The starting design is an 80-residue helical minibinder that lies against helices of FlgN, a flagellar biosynthesis protein from Enterobacterales.

Target sequence: MSSAAERVKILLRDLKQDTQHYDSLRVLLLAQRDAMIECNGEKTEEIGRELLDIYQQLHSSAQRRSATLSAFKLATDATGIQSLLPRLPPPVREQADSWWRSLELRASECQQLNERNGMLLNNQVEMLDSLINNRPEDYLYQR

Starting binder sequence: MDKEIKKELEKLEKKAKKLLKKAKKSGKEFKKIYINALQNLIIKLLLKANIDEDKLNEIIKFIKNGEVEKALEKLKEALK

The two are predicted to dock like this:
């Protein structure tokens, strides 16, 4: 059995799975934004746990991809994958390239959504800080 | 460890100290907002740092269990 052929098969499987994982991630990030806007800390935390499951899968996939690139004596980053894709057998080359481009777009969108959620959460913390710190002595009825 | 990651860890440690102090003083609902913010910061650095899969899974386990302080300590160990 060819180790290279098996690594290519796993790489293609992982690329397809990753695009699906990023689709799920996008849906969860949008739902988490809605929970943050509602100031629903419990729902924000619940969705956060679901996000973690997807992050674990994406991390595991990235580790396998890095090992495959190393096995082919390529850089373990985007440069390496760009060098590997044109070297794939003709029957799978176009599909792999299509999945990789789609993955890059999905990953970029999710990164933007995650950054926006992070900023929103930080703004909520700052708003909460302002409410608590600015008015404790202005309470007419101390508890 | 990447110089950028070291800077991010130092920043996270400072923010974590403040967030935990505020969470400790807060009622149940406000506490959860502060803890969610800390978890988000830990996850962001965790994903950037490209740490070993076993260590990543351990840290995620602590986050899922609500053991955010333990997750932070394990992240600090993984990055040293």
């Amino acid at each position: 059995m060819s180790s290279a052929a098996e690594r290519v098969k796993i790489l293609l499987r992982d690329l397809k799975q990753d695009t699906q994982h990023y689709d799920s991630l996008r849906v969860l990030l949008l739902a988490q934004r809605d929970a943050m806007i509602e100031c629903n800390g419990e729902k924000t935390e619940e969705i956060g746990r679901e996000l973690l499951d997807i992050y674990q899968q994406l991390h595991s996939s990235a580790q396998r991809r890095s090992a495959t690139l190393s096995a082919f004596k390529l850089a373990t980053d985007a440069t390496g994958i760009q060098s590997l894709l044109p070297r794939l057998p003709p029957p799978v080359r176009e599909q792999a390239d299509s999945w990789w481009r789609s993955l890059e777009l999905r990953a970029s969108e999710c990164q933007q959504l995650n950054e926006r959620n992070g900023m929103l959460l930080n703004n909520q913390v700052e708003m909460l800080d302002s409410l608590i710190n600015n008015r404790p002595e202005d309470y007419l009825y101390q508890r | 460890m990447d110089k950028e990651i070291k800077k991010e860890l130092e920043k996270l440690e400072k923010k974590a100290k403040k967030l935990l102090k505020k969470a400790k003083k807060s009622g149940k609902e406000f506490k959860k907002i502060y803890i969610n913010a800390l978890q988000n910061l830990i996850i962001k650095l965790l994903l950037k740092a490209n740490i070993d899969e076993d260590k990543l899974n351990e840290i995620i386990k602590f986050i899922k269990n609500g053991e955010v302080e333990k997750a932070l300590e394990k992240l600090k160990e993984a990055l040293k």

Binder helix 2 runs through the middle of the interface. Its Phe30, Ile33, Tyr34 and Ala37 cover a hydrophobic strip formed by target Leu121, Val125 and Leu128, while its Lys32 and Asn36 reach target Glu45 and Gly41. Farther along, binder Ile43 and Leu47 meet target Tyr55. Binder helix 3 follows the target from Leu52 to Ser60, and helix 1 touches target Val125 and Asp129.

All structures, and all gains or losses in binding, are computed rather than measured. Each step makes one or two swaps in the template, the best binder so far.

## Step 1: L19F

With L19F, the modelled interface deteriorates. Leu19, on binder helix 1, rests against target Val125, and phenylalanine does the same. The larger ring finds no new partner, though the contacts do not explain the loss.

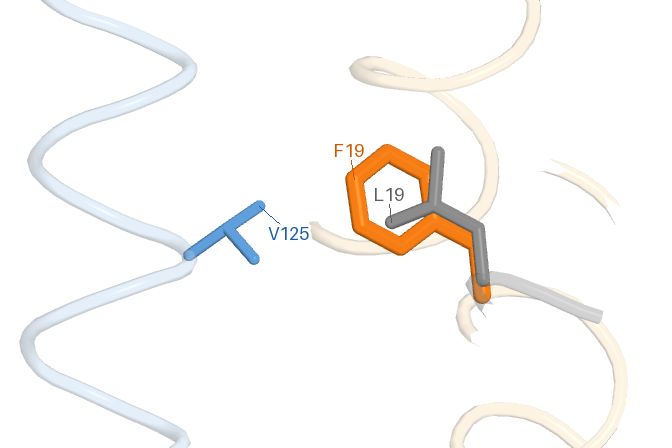
L19F beside target Val125, with the old side chain in gray, the new one in orange and the target in blue. Only one of the repeated predictions is pictured each time, with dashes for its possible hydrogen bonds; some don't hold up in repeat predictions, and the text doesn't count them.

## Step 2: N36I and E53H

Together, N36I and E53H are computed to be strongly unfavorable. In the template, binder Asn36 hydrogen-bonds to the backbone of target Gly41, and binder Glu53 to target Ser60. The variant cannot be placed reliably. An isoleucine side chain cannot form hydrogen bonds, which may matter, but either swap could be responsible.

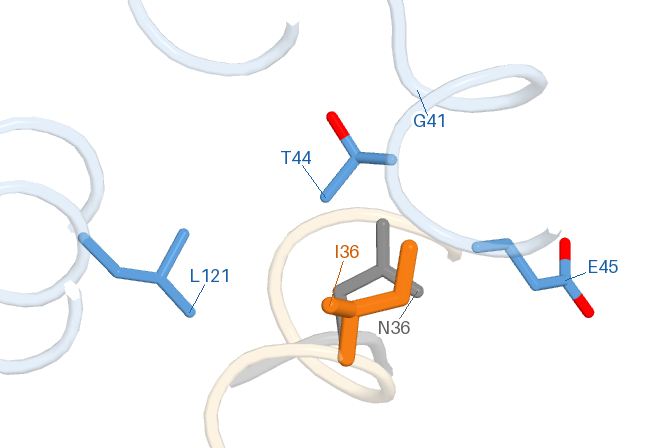
N36I among target Gly41, Thr44, Glu45 and Leu121.

## Step 3: K32Q and L56R

K32Q with L56R gives a much poorer predicted binder, with no dependable binding position. Glutamine lacks the charge that lets binder Lys32 form a salt bridge with target Glu45. Arginine adds a long, charged chain where binder Leu56 lies against target His59. Both are plausible costs.

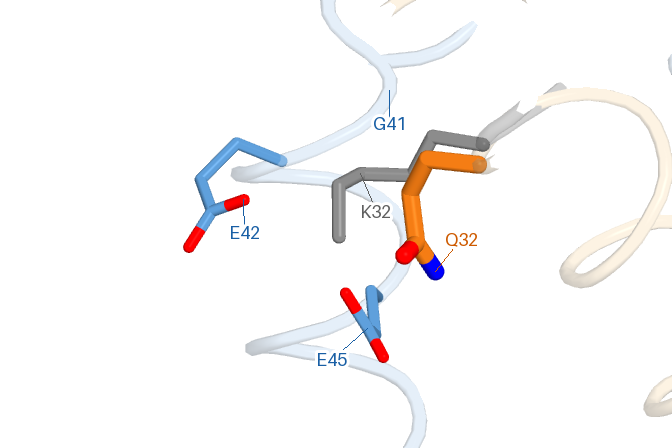
K32Q near target Gly41, Glu42 and Glu45, with the variant overlaid on the template's pose.

## Step 4: K22L and N36F

After K22L and N36F, computed binding goes down sharply, and the binder's placement is uncertain. These hydrophobic side chains can reproduce neither the salt bridge from binder Lys22 to target Asp129 nor the hydrogen bond from binder Asn36 to target Gly41. Such polar links may help keep the helices aligned.

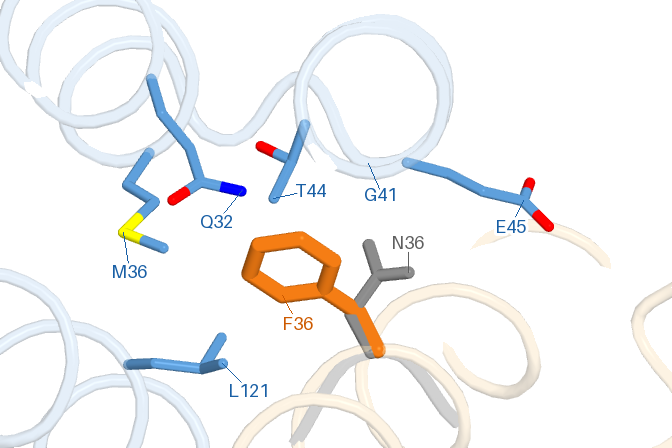
N36F superimposed on the template's pose, near target Met36, Gly41, Thr44 and Leu121.

## Step 5: F30W and N57Q

The predicted effect of F30W plus N57Q is strongly negative. Binder Phe30 normally contacts target Leu128, and binder Asn57 hydrogen-bonds to target Gln56. Both swaps keep the chemical class but add size, so a poorer fit is possible. Without a trustworthy pose, the cause stays open.

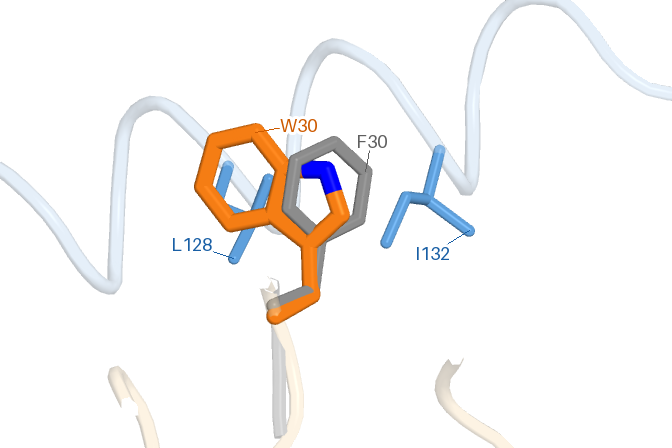
F30W laid onto the template's pose, beside target Leu128 and Ile132.

## Step 6: I33L and N36F

Combining I33L with N36F makes a far poorer predicted binder, again without a well-defined placement. I33L moves the branch point of a side chain touching target Leu128, and N36F removes the amide that bonds to target Gly41. Suspicion falls on binder position 36, although it has not been changed alone. The starting design is still the template.

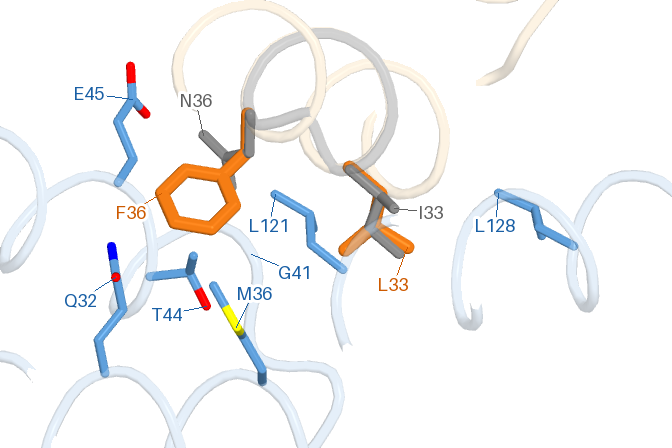
N36F and I33L on the template's pose, with target residues including Gly41, Leu121 and Leu128.

## Step 7: N36Q and I43T

With N36Q and I43T, the modelled interface improves, and both swaps enter the template. Binder Gln36 gives up the bond to target Gly41 in this model, but stays against target Leu121 and reaches Thr44. Where binder Ile43 leaned on target Leu52 and Tyr55, Thr43 hydrogen-bonds to that tyrosine and touches target Asn114. A small hydroxyl side chain may suit this partly polar site, but the credit cannot be divided between the swaps.

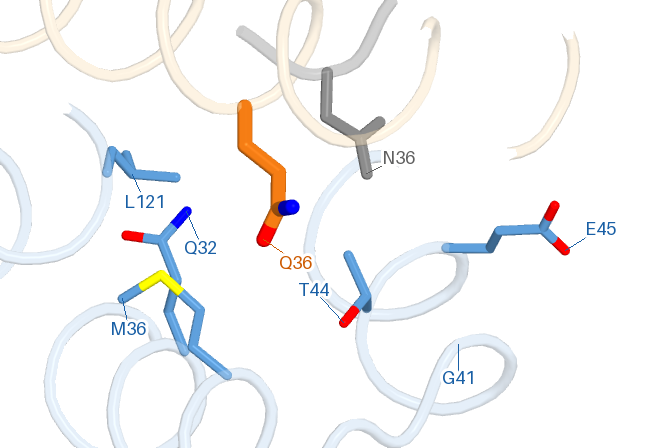
N36Q with nearby target residues, including Gly41, Thr44, Glu45 and Leu121.

## Step 8: K22Y

K22Y is computed to be highly unfavorable. In the current template, binder Lys22 lies against target Ile132. Tyrosine keeps that contact and hydrogen-bonds to target Asp129, but the binder shifts: its Ile33 leaves target Gln124, and its Gln36 leaves target Leu121. A local gain on helix 1 seems to come at the expense of helix 2.

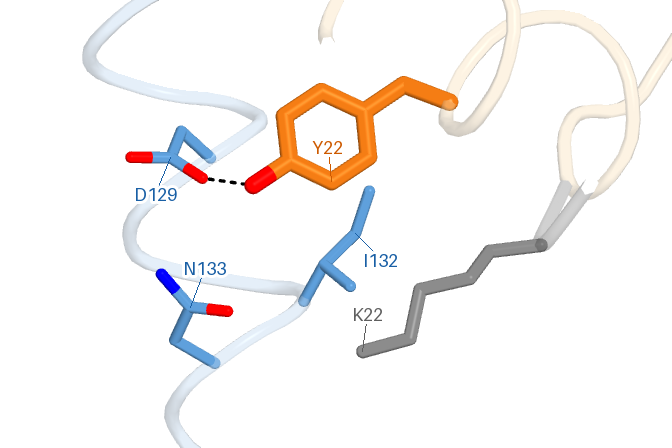
K22Y near target Asp129, Ile132 and Asn133, with the old binder overlaid on the new pose.

## Step 9: K44L

K44L sends computed binding steeply down. Lys44, on binder helix 2, only grazes target Asn114, whereas leucine sits against Asn114 and Asn117 and bonds to the former through its backbone. The binder moves and picks up other contacts, but its Phe30, Ile33 and Tyr34 part from target Leu128, Gln124 and Val125, respectively. The lost packing probably matters more than the new.

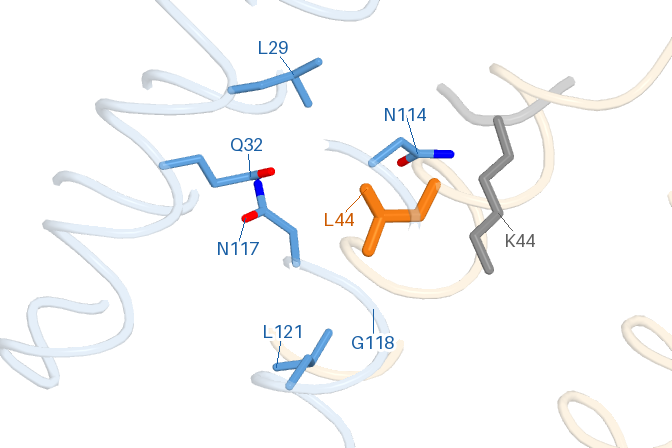
K44L near target Asn114, Asn117 and Leu121, with the old binder superimposed on the new pose.

## Step 10: K32R and K61E

The predicted effect of K32R with K61E is positive, and both are carried forward. Binder Arg32 keeps the salt bridge to target Glu45 and adds contact with Gly41, perhaps because its broad guanidinium group covers more of the helix surface. Position 61, on binder helix 3, makes no lasting target contact before or after. Arginine offers the more visible explanation, but the charge reversal could contribute indirectly.

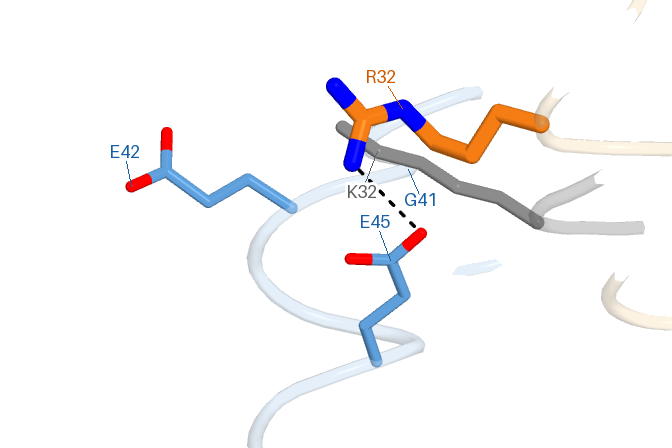
K32R beside target Gly41, Glu42 and Glu45.

## Step 11: L56R

When L56R is made alone, the modelled interface deteriorates markedly. Binder Leu56 fits against target Gln56 and His59, while arginine retains only His59, adding a hydrogen bond to it. Meanwhile, the backbone of binder Ile51 loses its own bond to that histidine, and binder Glu53 loses packing against target Ser60. The long side chain appears to disrupt its neighbors.

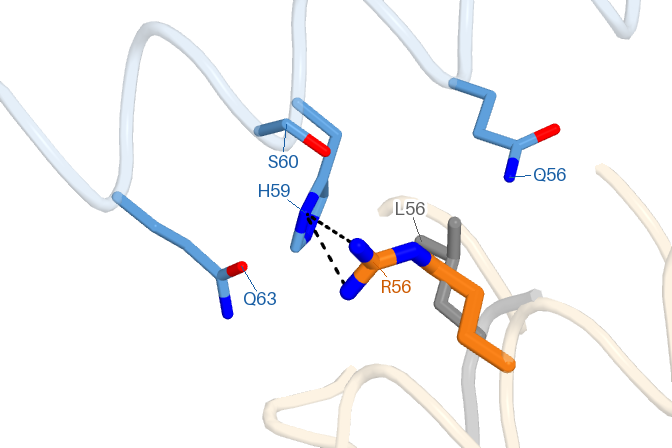
L56R among target Gln56, His59, Ser60 and Gln63.

## Step 12: R32A and Y34S

R32A and Y34S yield a much poorer predicted binder. Binder Ala32 cannot maintain the salt bridge to target Glu45. Binder Tyr34 spans target Val125, Leu128 and Ile132 and hydrogen-bonds to Asp129, whereas serine merely brushes Val125. Serine has a hydroxyl too, but lacks the ring that supplies reach and hydrophobic surface. Either truncation could account for the drop.

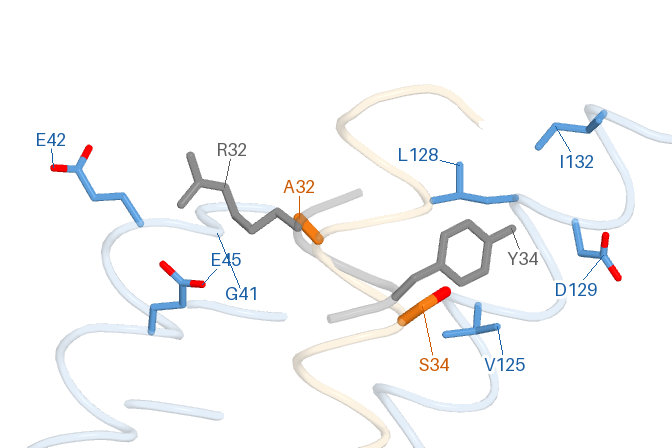
Y34S and R32A with target residues including Glu45, Val125, Leu128 and Asp129.

## Step 13: A37I and E53Q

The pair A37I and E53Q is computed to be very unfavorable. Binder Ile37 adds target Val125 to its contact with Leu121, but binder Ile33 loses target Gln124 and binder Tyr34 loses target Ile132. Binder Gln53 stays beside target His59 and Ser60, hydrogen-bonding to both. Bulk at position 37 may pry helix 2 away, though the lost charge at 53 could also matter.

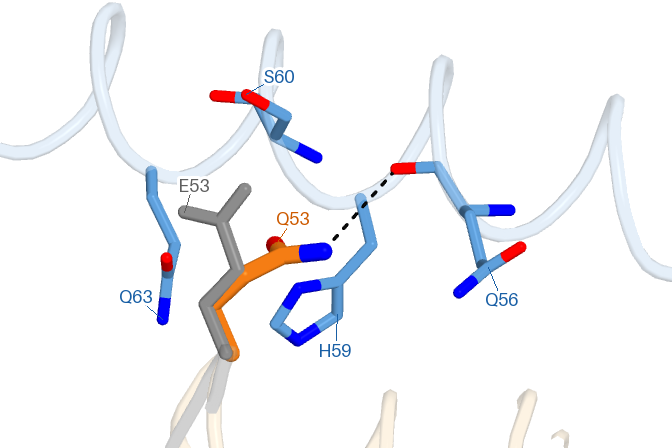
E53Q alongside target Gln56, His59, Ser60 and Gln63.

## Step 14: L19F and K22I

With L19F and K22I, computed binding goes down. Binder Phe19 makes fuller contact with target Val125 than leucine now does. Binder Lys22, however, forms a salt bridge with target Asp129 in this template, and isoleucine hardly reaches that residue. The added packing does not seem to replace the charge pair.

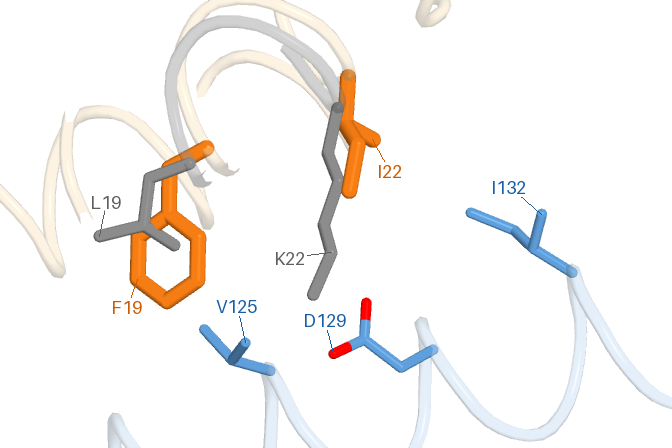
K22I and L19F near target Val125, Asp129 and Ile132.

## Step 15: R32K and Q36F

R32K plus Q36F has a large negative predicted effect. In this template, binder Gln36 hydrogen-bonds to the backbone of target Gly41. Phenylalanine lies against target Met36, Thr44 and Leu121 but cannot supply that bond, and binder Lys32 makes no stable target contact. Since lysine paired with target Glu45 in earlier templates, the ring may be unsettling this region.

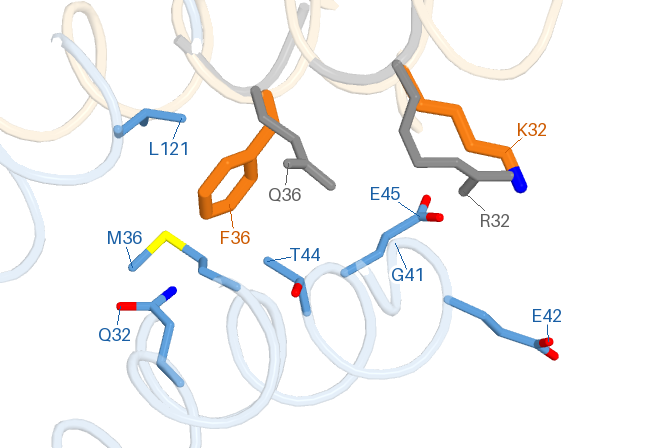
Q36F and R32K with target residues including Met36, Gly41, Thr44, Glu45 and Leu121.

## Step 16: N40Y

N40Y produces a better predicted binder and is kept. Asn40, on binder helix 2, touches target Leu121, while tyrosine settles over target Gly118. Glycine has no side chain and leaves a shallow hollow on a helix, which a flat ring plausibly fills. Here the gain belongs to a single swap.

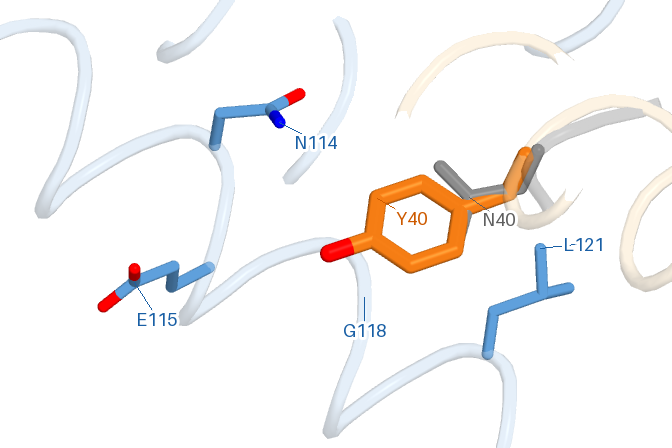
N40Y among target Asn114, Glu115, Gly118 and Leu121.

## What FlgN asks of a binder

The best design carries K32R, N36Q, N40Y, I43T and K61E. It is a far better predicted binder than the start, and its interface is modelled with confidence.

Final binder sequence: MDKEIKKELEKLEKKAKKLLKKAKKSGKEFKRIYIQALQYLITKLLLKANIDEDKLNEIIEFIKNGEVEKALEKLKEALK

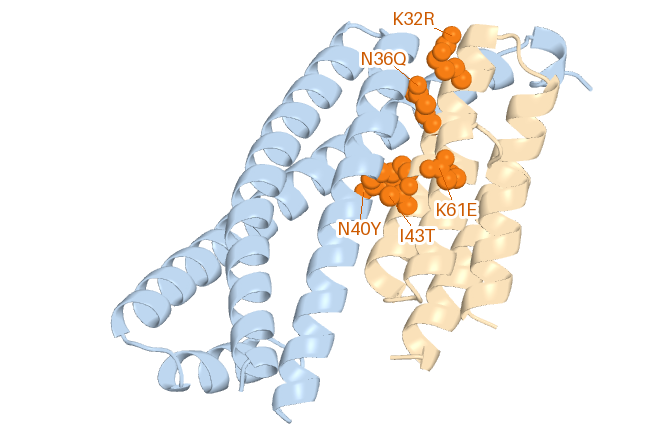
The final complex, with the target in pale blue, the binder in pale orange and side chains that differ from the start as orange spheres.

The predictions favor a binder whose helix 2 covers the target's Leu121, Val125 and Leu128, using aromatics at 30 and 34, isoleucine at 33 and a small residue at 37, with tyrosine at 40 over target Gly118. Around this core they favor polar side chains: lysine at 22 for target Asp129, arginine at 32 for target Glu45, an amide at 36 for target Gly41 and threonine at 43 beside target Tyr55. On binder helix 3, the favored design keeps aliphatic residues at 56, 60 and 63 along target His59, Gln56 and Leu52, flanked by polar links from 53, 57 and 64. Many of these preferences rest on paired swaps or untested contacts and remain tentative.

The predictions argue against hydrophobic replacements at binder positions 22, 36 and 44, phenylalanine at 19, arginine at 56, and shortening 32 and 34 together. They also disfavor new contacts won by displacing helix 2 from the target's hydrophobic strip.